# Editing a minibinder against DinB

The target is damage-inducible protein DinB: MTPSDSPRAHPLAAHFTAMARNNAWSNLRLYRACLTLTDAAFAERRVSFFPSLQLTLNHILLVDRYYFDALIGGGEGLTIFDNELPYPRAADLWDAQARSDQQLLAFCESLADADLRREVQIDRGPAVGVQREDVGSVLPHVFIHQIHHRGQVHAMLSGTSAAPPQLDEFFLAADAPLRAAELRDLERMRGPRWAALP

The starting binder has 81 residues: SVFDEYFDIEEEKFDDGSVRVIIKPPGGQVIDAEVDEDGKLTIRTYNEDNEDVYLSERIIEVKKKLTFEELRKAVFYLVMI

Predicted complex (target, then binder):
Amino acid sequence: MTPSDSPRAHPLAAHFTAMARNNAWSNLRLYRACLTLTDAAFAERRVSFFPSLQLTLNHILLVDRYYFDALIGGGEGLTIFDNELPYPRAADLWDAQARSDQQLLAFCESLADADLRREVQIDRGPAVGVQREDVGSVLPHVFIHQIHHRGQVHAMLSGTSAAPPQLDEFFLAADAPLRAAELRDLERMRGPRWAALP
Amino acid sequence: SVFDEYFDIEEEKFDDGSVRVIIKPPGGQVIDAEVDEDGKLTIRTYNEDNEDVYLSERIIEVKKKLTFEELRKAVFYLVMI
Repeated sequence: MTPSDSPRAHPLAAHFTAMARNNAWSNLRLYRACLTLTDAAFAERRVSFFPSLQLTLNHILLVDRYYFDALIGGGEGLTIFDNELPYPRAADLWDAQARSDQQLLAFCESLADADLRREVQIDRGPAVGVQREDVGSVLPHVFIHQIHHRGQVHAMLSGTSAAPPQLDEFFLAADAPLRAAELRDLERMRGPRWAALP
Repeated sequence: SVFDEYFDIEEEKFDDGSVRVIIKPPGGQVIDAEVDEDGKLTIRTYNEDNEDVYLSERIIEVKKKLTFEELRKAVFYLVMI
């Protein structure tokens, strides 16, 4: 008996897992460059919307936490932004970003396509109120937001001693050898230090 | 906050009760937000050297009577995250 030819399904939930892997991979490469900088260079004022590597990367993390909290119904909401610079040093920030990326990946790995229609309530503050979205709308926004700001970080790195890493790597099958070592590194990073913290 | 520390911020209150905040991040972009007495929030972006040409415009209804701080926060929550 041979397995039947299944329709070539590419469920949307599987796309989000691929995007979450790419996101973790991109952050690993980017932070390896940032970790070669002094604390002063990391915090140095530069021409960008958020005007340093430090501010921009903390903004990415805080926005990731805000939307992830909304996705799981955690109830923290906008209090996540009470401290706009939680991690002044790149090493501490990378540790926090890596944990956030593993949480998002695990979340995406748990999804079925039916879960994508579940309502997500996004608190935009007392002036605007609660915005009602769904999982399938929030996840693309999170990934787009990270890509947008990683582009700003990449541009700012050109003014530093750290070469901007190649981030224009996609999850195309032909690209797999180019990302294999980092994916193995990320798999090792899923151990107790990164997977178990609240 | 990052707005207070890193951006130039101008705040205006008009005789008709409108409240306006102008936020200038580095690089010449202007974010210009005004809420009128009726709770119509208008957010416009433009280059500081060409105020008559909007790069974007967003109009939404908000709860009435925002302070300057509430208006700045509304801009952050709607435009930057």

Every structure and outcome here comes from computer prediction, with nothing measured in an assay.

1. If we swap in V2I, F76W, L78M and I81L, is the binder predicted to hold the target any differently? Not really, so the starting binder remains the working design. I2 adds contact with target L55, and M78 with target R124. But W76 loses target H59, and L81, the binder's last residue, loses target V63. These gains and losses may cancel.

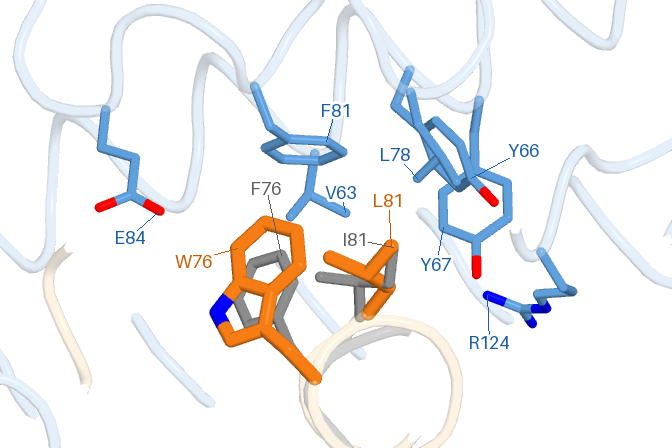
I81L and F76W near target V63, Y66 and F81, with old side chains gray, new ones orange and target residues blue. Here and below, any dashes link polar atoms that lie close in one sampled model; the description keeps to bonds found in a majority of the models.

2. How does the Y6M, A74W, F76L, L78K variant stack up against the working design on predicted binding? Far behind, with no reliable placement on the target. Y6, in the first helix, had rested against target P51 and L55, and F76, in the second, against target H59 and F81. Removing both rings could be costly, as could the added bulk at 74 or charge at 78.

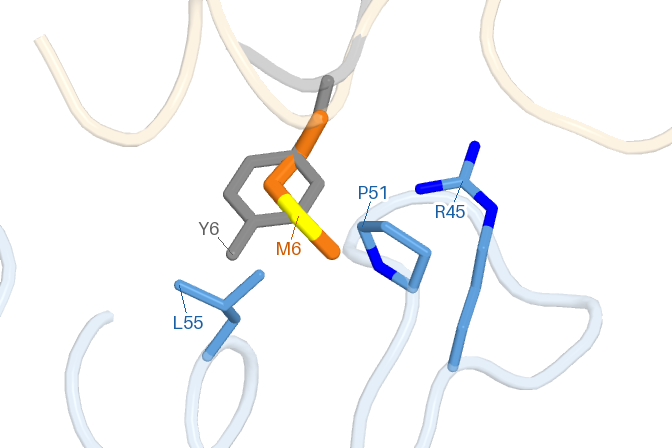
Y6M with target R45, P51 and L55.

3. Does the Y6R, K63R, L66G, F76L variant gain or lose predicted affinity? It loses a great deal, and again its position is uncertain. The same rings are gone, and glycine removes the loop side chain that lay against target A127. Losing so much hydrophobic surface is a plausible cause, though no edit can be singled out.

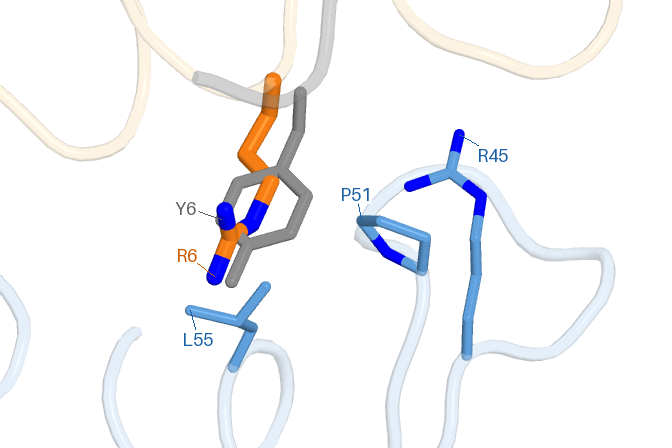
Y6R with target R45, P51 and L55.

4. What do P25D, F76Y, Y77M and L78P do to predicted affinity? They reduce it sharply, leaving no trustworthy model of the complex. Aspartate puts a charge where P25 met target F49, and methionine replaces a ring that lay along target L78, R124 and G125. Proline may also disrupt the binder's second helix, since it cannot donate a backbone hydrogen bond.

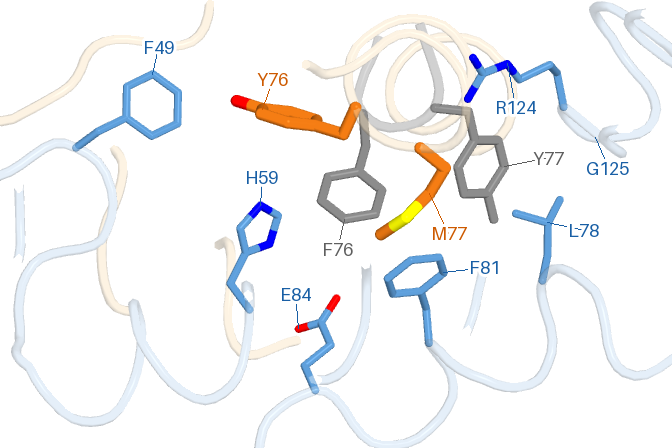
Y77M and F76Y, overlaid on the earlier pose, near target H59, F81 and R124.

5. Is predicted binding lower or higher after V2I and E37K? Neither; it is essentially the same, and the working design stands. I2 keeps valine's contacts with target F50 and E84 and reaches target L55 too, to no evident benefit. Loop position 37 stays clear of the target with either charge.

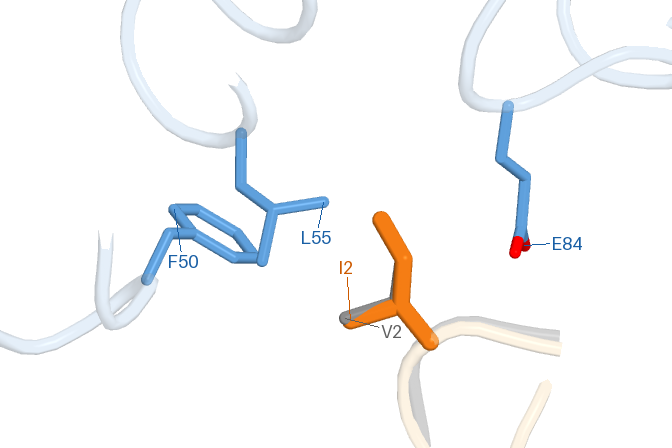
V2I with target F50, L55 and E84.

6. With Y6H, I31V, K63N and L78I swapped in, does the modelled hold change? Not appreciably, so none is kept. H6 loses target P51 but retains target L55 and the backbone hydrogen bond to target R45. V31 and I78 preserve their contacts with target F49 and V128. N63 gives up a backbone hydrogen bond to target A127, which suggests that bond is dispensable here.

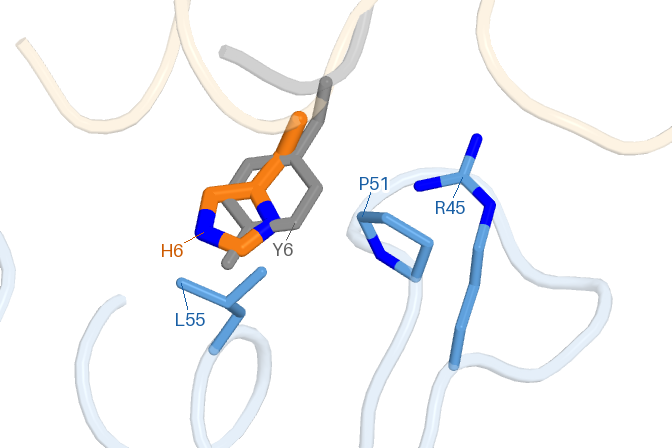
Y6H with target R45, P51 and L55.

7. How does the F7Y, G27N, Q29E, V62L variant compare on predicted binding? It comes out ahead and becomes the working design. Y7 trades phenylalanine's contacts with target F49 and F50 for a hydrogen bond to the F49 backbone, which its hydroxyl makes possible. N27 now meets target S48 and F49, and E29 settles against F49. Elsewhere, L62 shifts from target A127 to V128, and binder K64 hydrogen-bonds to the backbone of target P126. Fuller coverage of the F49 loop may explain the gain, but the edits share the credit.

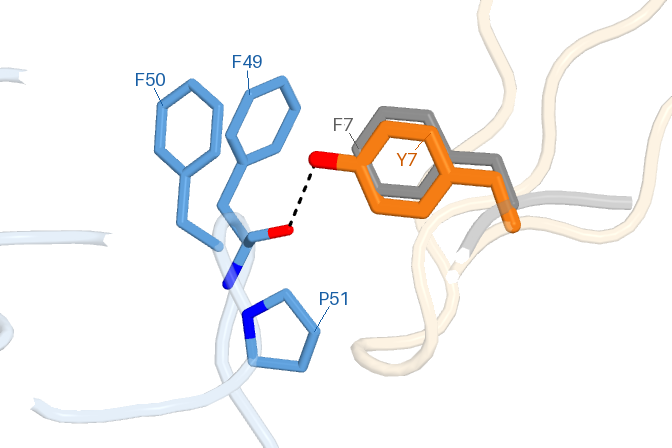
F7Y with target F49, F50 and P51.

8. Do N27S and E29M add to predicted affinity or take from it? They take from it, and both are dropped. M29 still lies against target F49, whereas the shorter S27 only grazes target V47, S48 and F49. That points toward asparagine's reach being useful, although the methionine could also contribute.

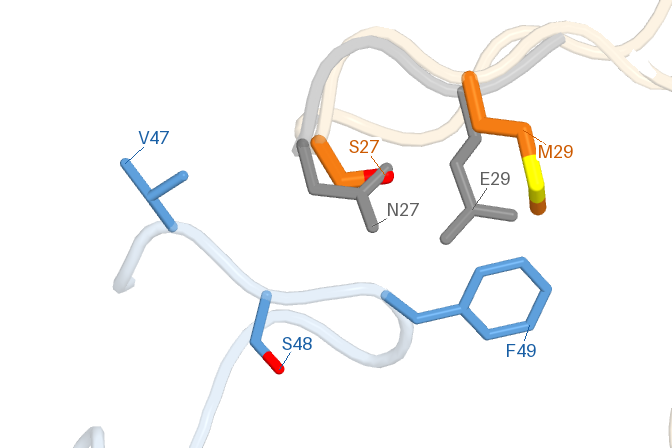
N27S and E29M with target V47, S48 and F49.

9. What happens to predicted affinity with V2R, I31V, K64I and M80G? It falls steeply. R2 loses target F50 and E84, and I64 cannot make lysine's hydrogen bond to target P126. G80, in the second helix, keeps a backbone hydrogen bond to target H59 and adds another to H145, but has no side chain to cover target F49 and F50. Backbone bonds seem unable to make up for these combined losses.

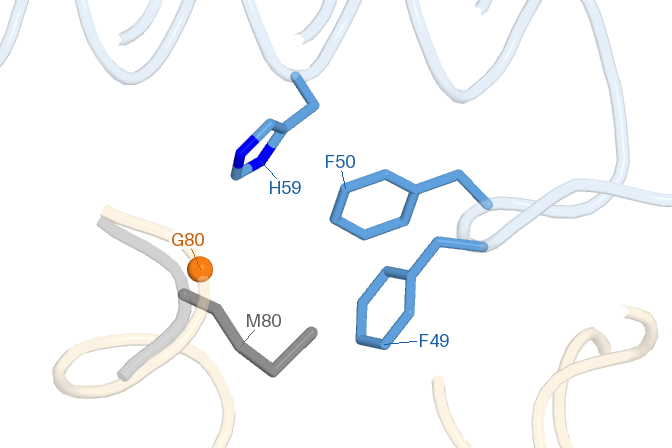
M80G with target F49, F50 and H59.

10. Is modelled binding lower or higher after S1H, Y6W, E29R and F76Y? Much lower. W6 spreads onto target F50 and E84, while binder V2 loses F50, perhaps crowded out by the larger ring. R29 leaves target F49, and Y76 exchanges close packing for a hydrogen bond with target H59. H1, like serine, only brushes target E84. New contacts alone do not guarantee a better design.

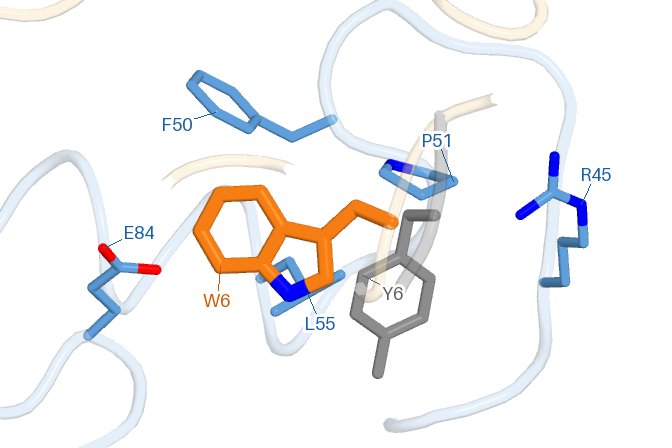
Y6W with target R45, F50, P51, L55 and E84.

11. If we bring in Y6I, E29F, K64T and L78H, is the binder expected to hold on any differently? Yes, it loses much of its hold. I6 and F29 keep the partners of the residues they replace. However, T64 loses the hydrogen bond to target P126 and scarcely reaches A127, while H78 slips from target V128. Weaker contact along this target loop may contribute, but does not clearly explain so large a fall.

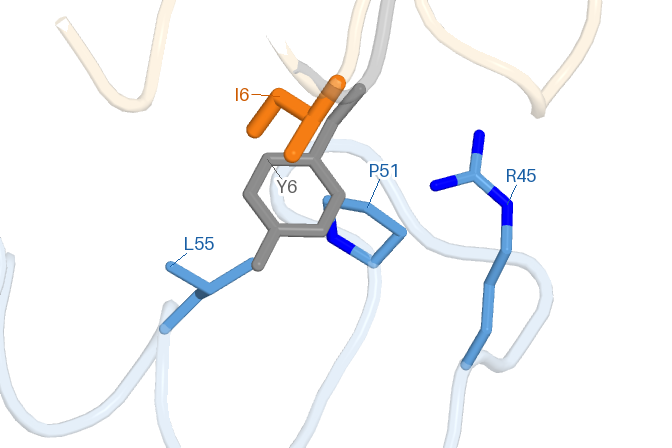
Y6I with target R45, P51 and L55.

12. Where does the V2I, F14Y, P25A, L55G variant stand on predicted binding? Ahead of the working design, which it replaces. The contacts say little about why. I2 still meets target F50 and E84, A25 still meets target F49, and binder strand positions 14 and 55 stay off the interface. The visible gain is binder N27 reaching target V47. V2I brought no benefit in trial 5, so a subtle adjustment of the fold by the other edits is possible.

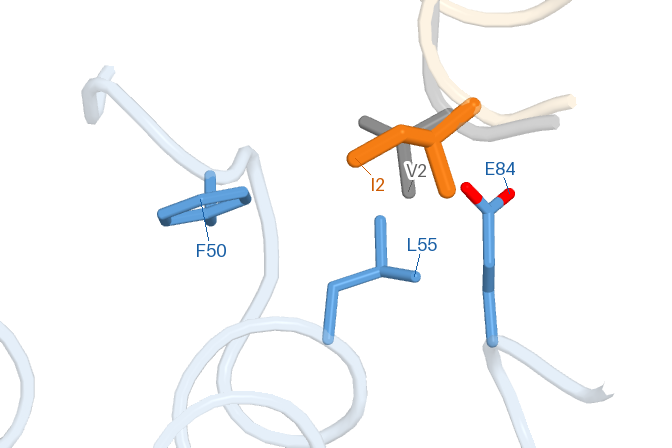
V2I with target F50, L55 and E84.

13. Does the A74T, M80T variant gain or lose affinity in the prediction? It gains, and both edits are carried forward. T74, like alanine, only skims target V128. T80 keeps methionine's contacts with target F49 and F50, and its backbone now hydrogen-bonds to target H145 as well as H59. Binder E5 also gains a backbone hydrogen bond to target R45, though binder K64 loses its bond to P126. G80 reached H145 too, so any advantage of threonine may lie in being compact while still touching both rings.

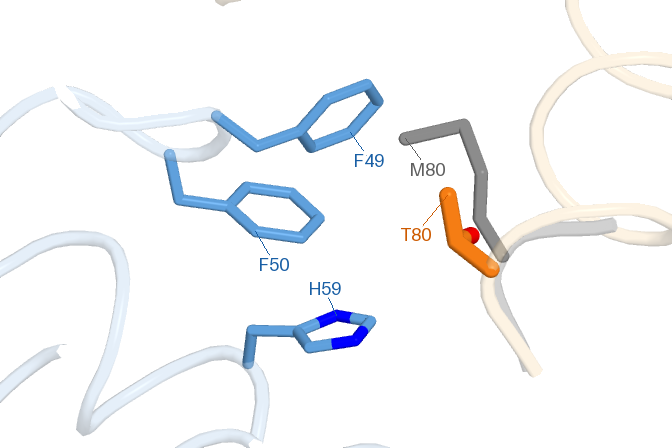
M80T with target F49, F50 and H59.

14. What do F3R, L62P, L66F and L78D do to expected affinity? They leave it about where it was, and are not adopted. R3 forms a salt bridge with target E84, and F66 keeps leucine's contact with target A127, while P62 draws back from A127. D78 stays off the target, but leucine was only marginally involved by now. The salt bridge may offset the losses, or these positions may matter little.

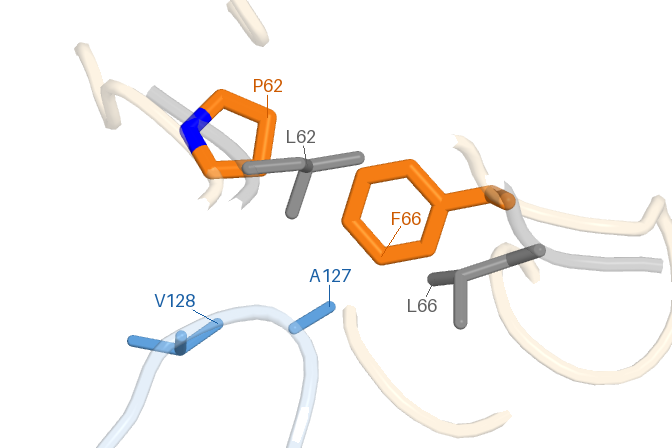
L62P and L66F with target A127 and V128.

15. Does predicted binding go down or up after Y6F, Y7M, T80D and I81L? Far down. F6 keeps tyrosine's partners, but M7 loses the hydrogen bond to the backbone of target F49. D80 hydrogen-bonds to target H59 and H149 yet leaves F49, and burying its charge beside target F50 may be costly. L81 loses some contact with target Y67, though this edit was tolerated in trial 1.

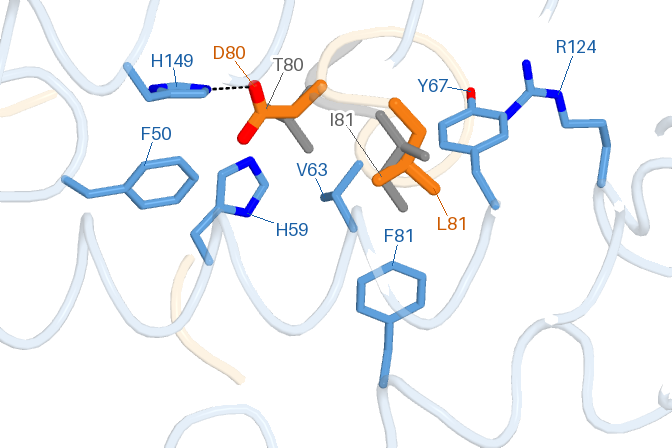
I81L and T80D near target F50, H59, V63, Y67 and H149.

16. If we swap in N27G and T80A, does the predicted hold differ? Yes, it is much weaker. G27 gives up asparagine's snug fit against target V47, S48 and F49. A80 keeps the backbone hydrogen bonds to target H59 and H145 and still touches F50, but falls short of F49. Both edits uncover the same target ring, which supports its importance without showing which edit costs more.

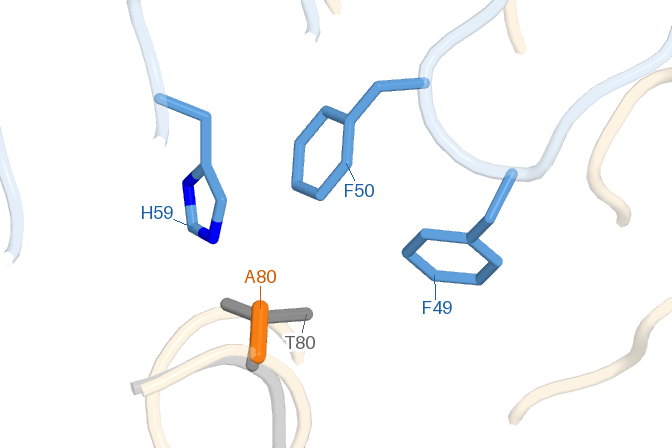
T80A with target F49, F50 and H59.

17. How does the E29H, I31Y, E61K, K63D variant fare on predicted binding? It falls far behind. Y31 maintains contact with target F49, but H29 loses it, and binder N27 slips off target S48. K61 drifts from a faint contact with target A127. D63 abandons target A127 and V128, including a backbone hydrogen bond that K63 had regained. Loosening both target loops together is a plausible explanation.

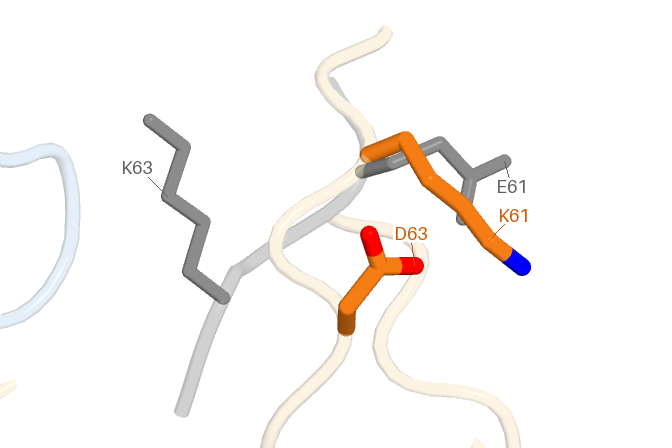
K63D and E61K, with the old binder overlaid on the new pose and no target residue near enough to draw.

The best design overall comes from trial 13 and combines the edits of trials 7, 12 and 13. It has a confidently modelled interface and is predicted to bind far better than the starting binder.

Its sequence is: SIFDEYYDIEEEKYDDGSVRVIIKAPNGEVIDAEVDEDGKLTIRTYNEDNEDVYGSERIIELKKKLTFEELRKTVFYLVTI

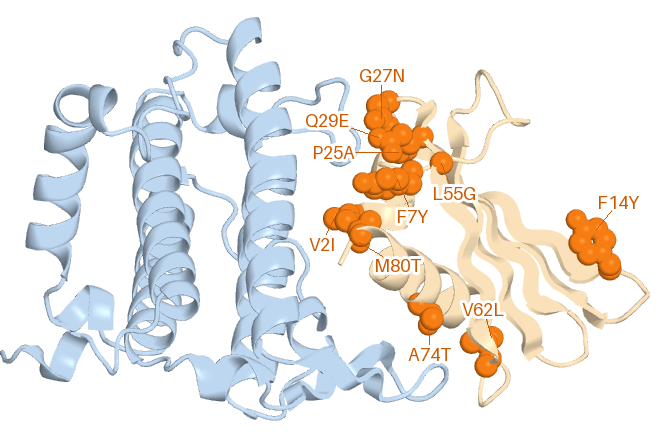
The final complex, with the target pale blue, the binder pale orange and side chains that differ from the start as orange spheres.

So what does DinB want from a binder? Above all, the predictions favor surrounding target F49 and its neighbors. The binder does this with tyrosine at 7 to hydrogen-bond to the target backbone, asparagine at 27, glutamate at 29, hydrophobic side chains at 25, 31 and 76, and compact, uncharged threonine at 80.

They also favor keeping the binder's C-terminal end in place, where the backbone at 80 and 81 bonds to target H59, H145, Y67 and H141, and a branched hydrophobic residue at 81 meets target V63, Y66 and F81. Valine or isoleucine at 2 and tyrosine at 6 suit the surface around target E84, P51 and L55. Binder residues 60 to 66 cover target P126 to V128 and tolerate some variation.

Since edits were always tested in groups, the warnings are inferences. The predictions argue against shrinking 27, putting glycine, alanine or aspartate at 80, pulling 29 away from target F49, placing proline in the second helix, or removing the rings at 6 and 76 together.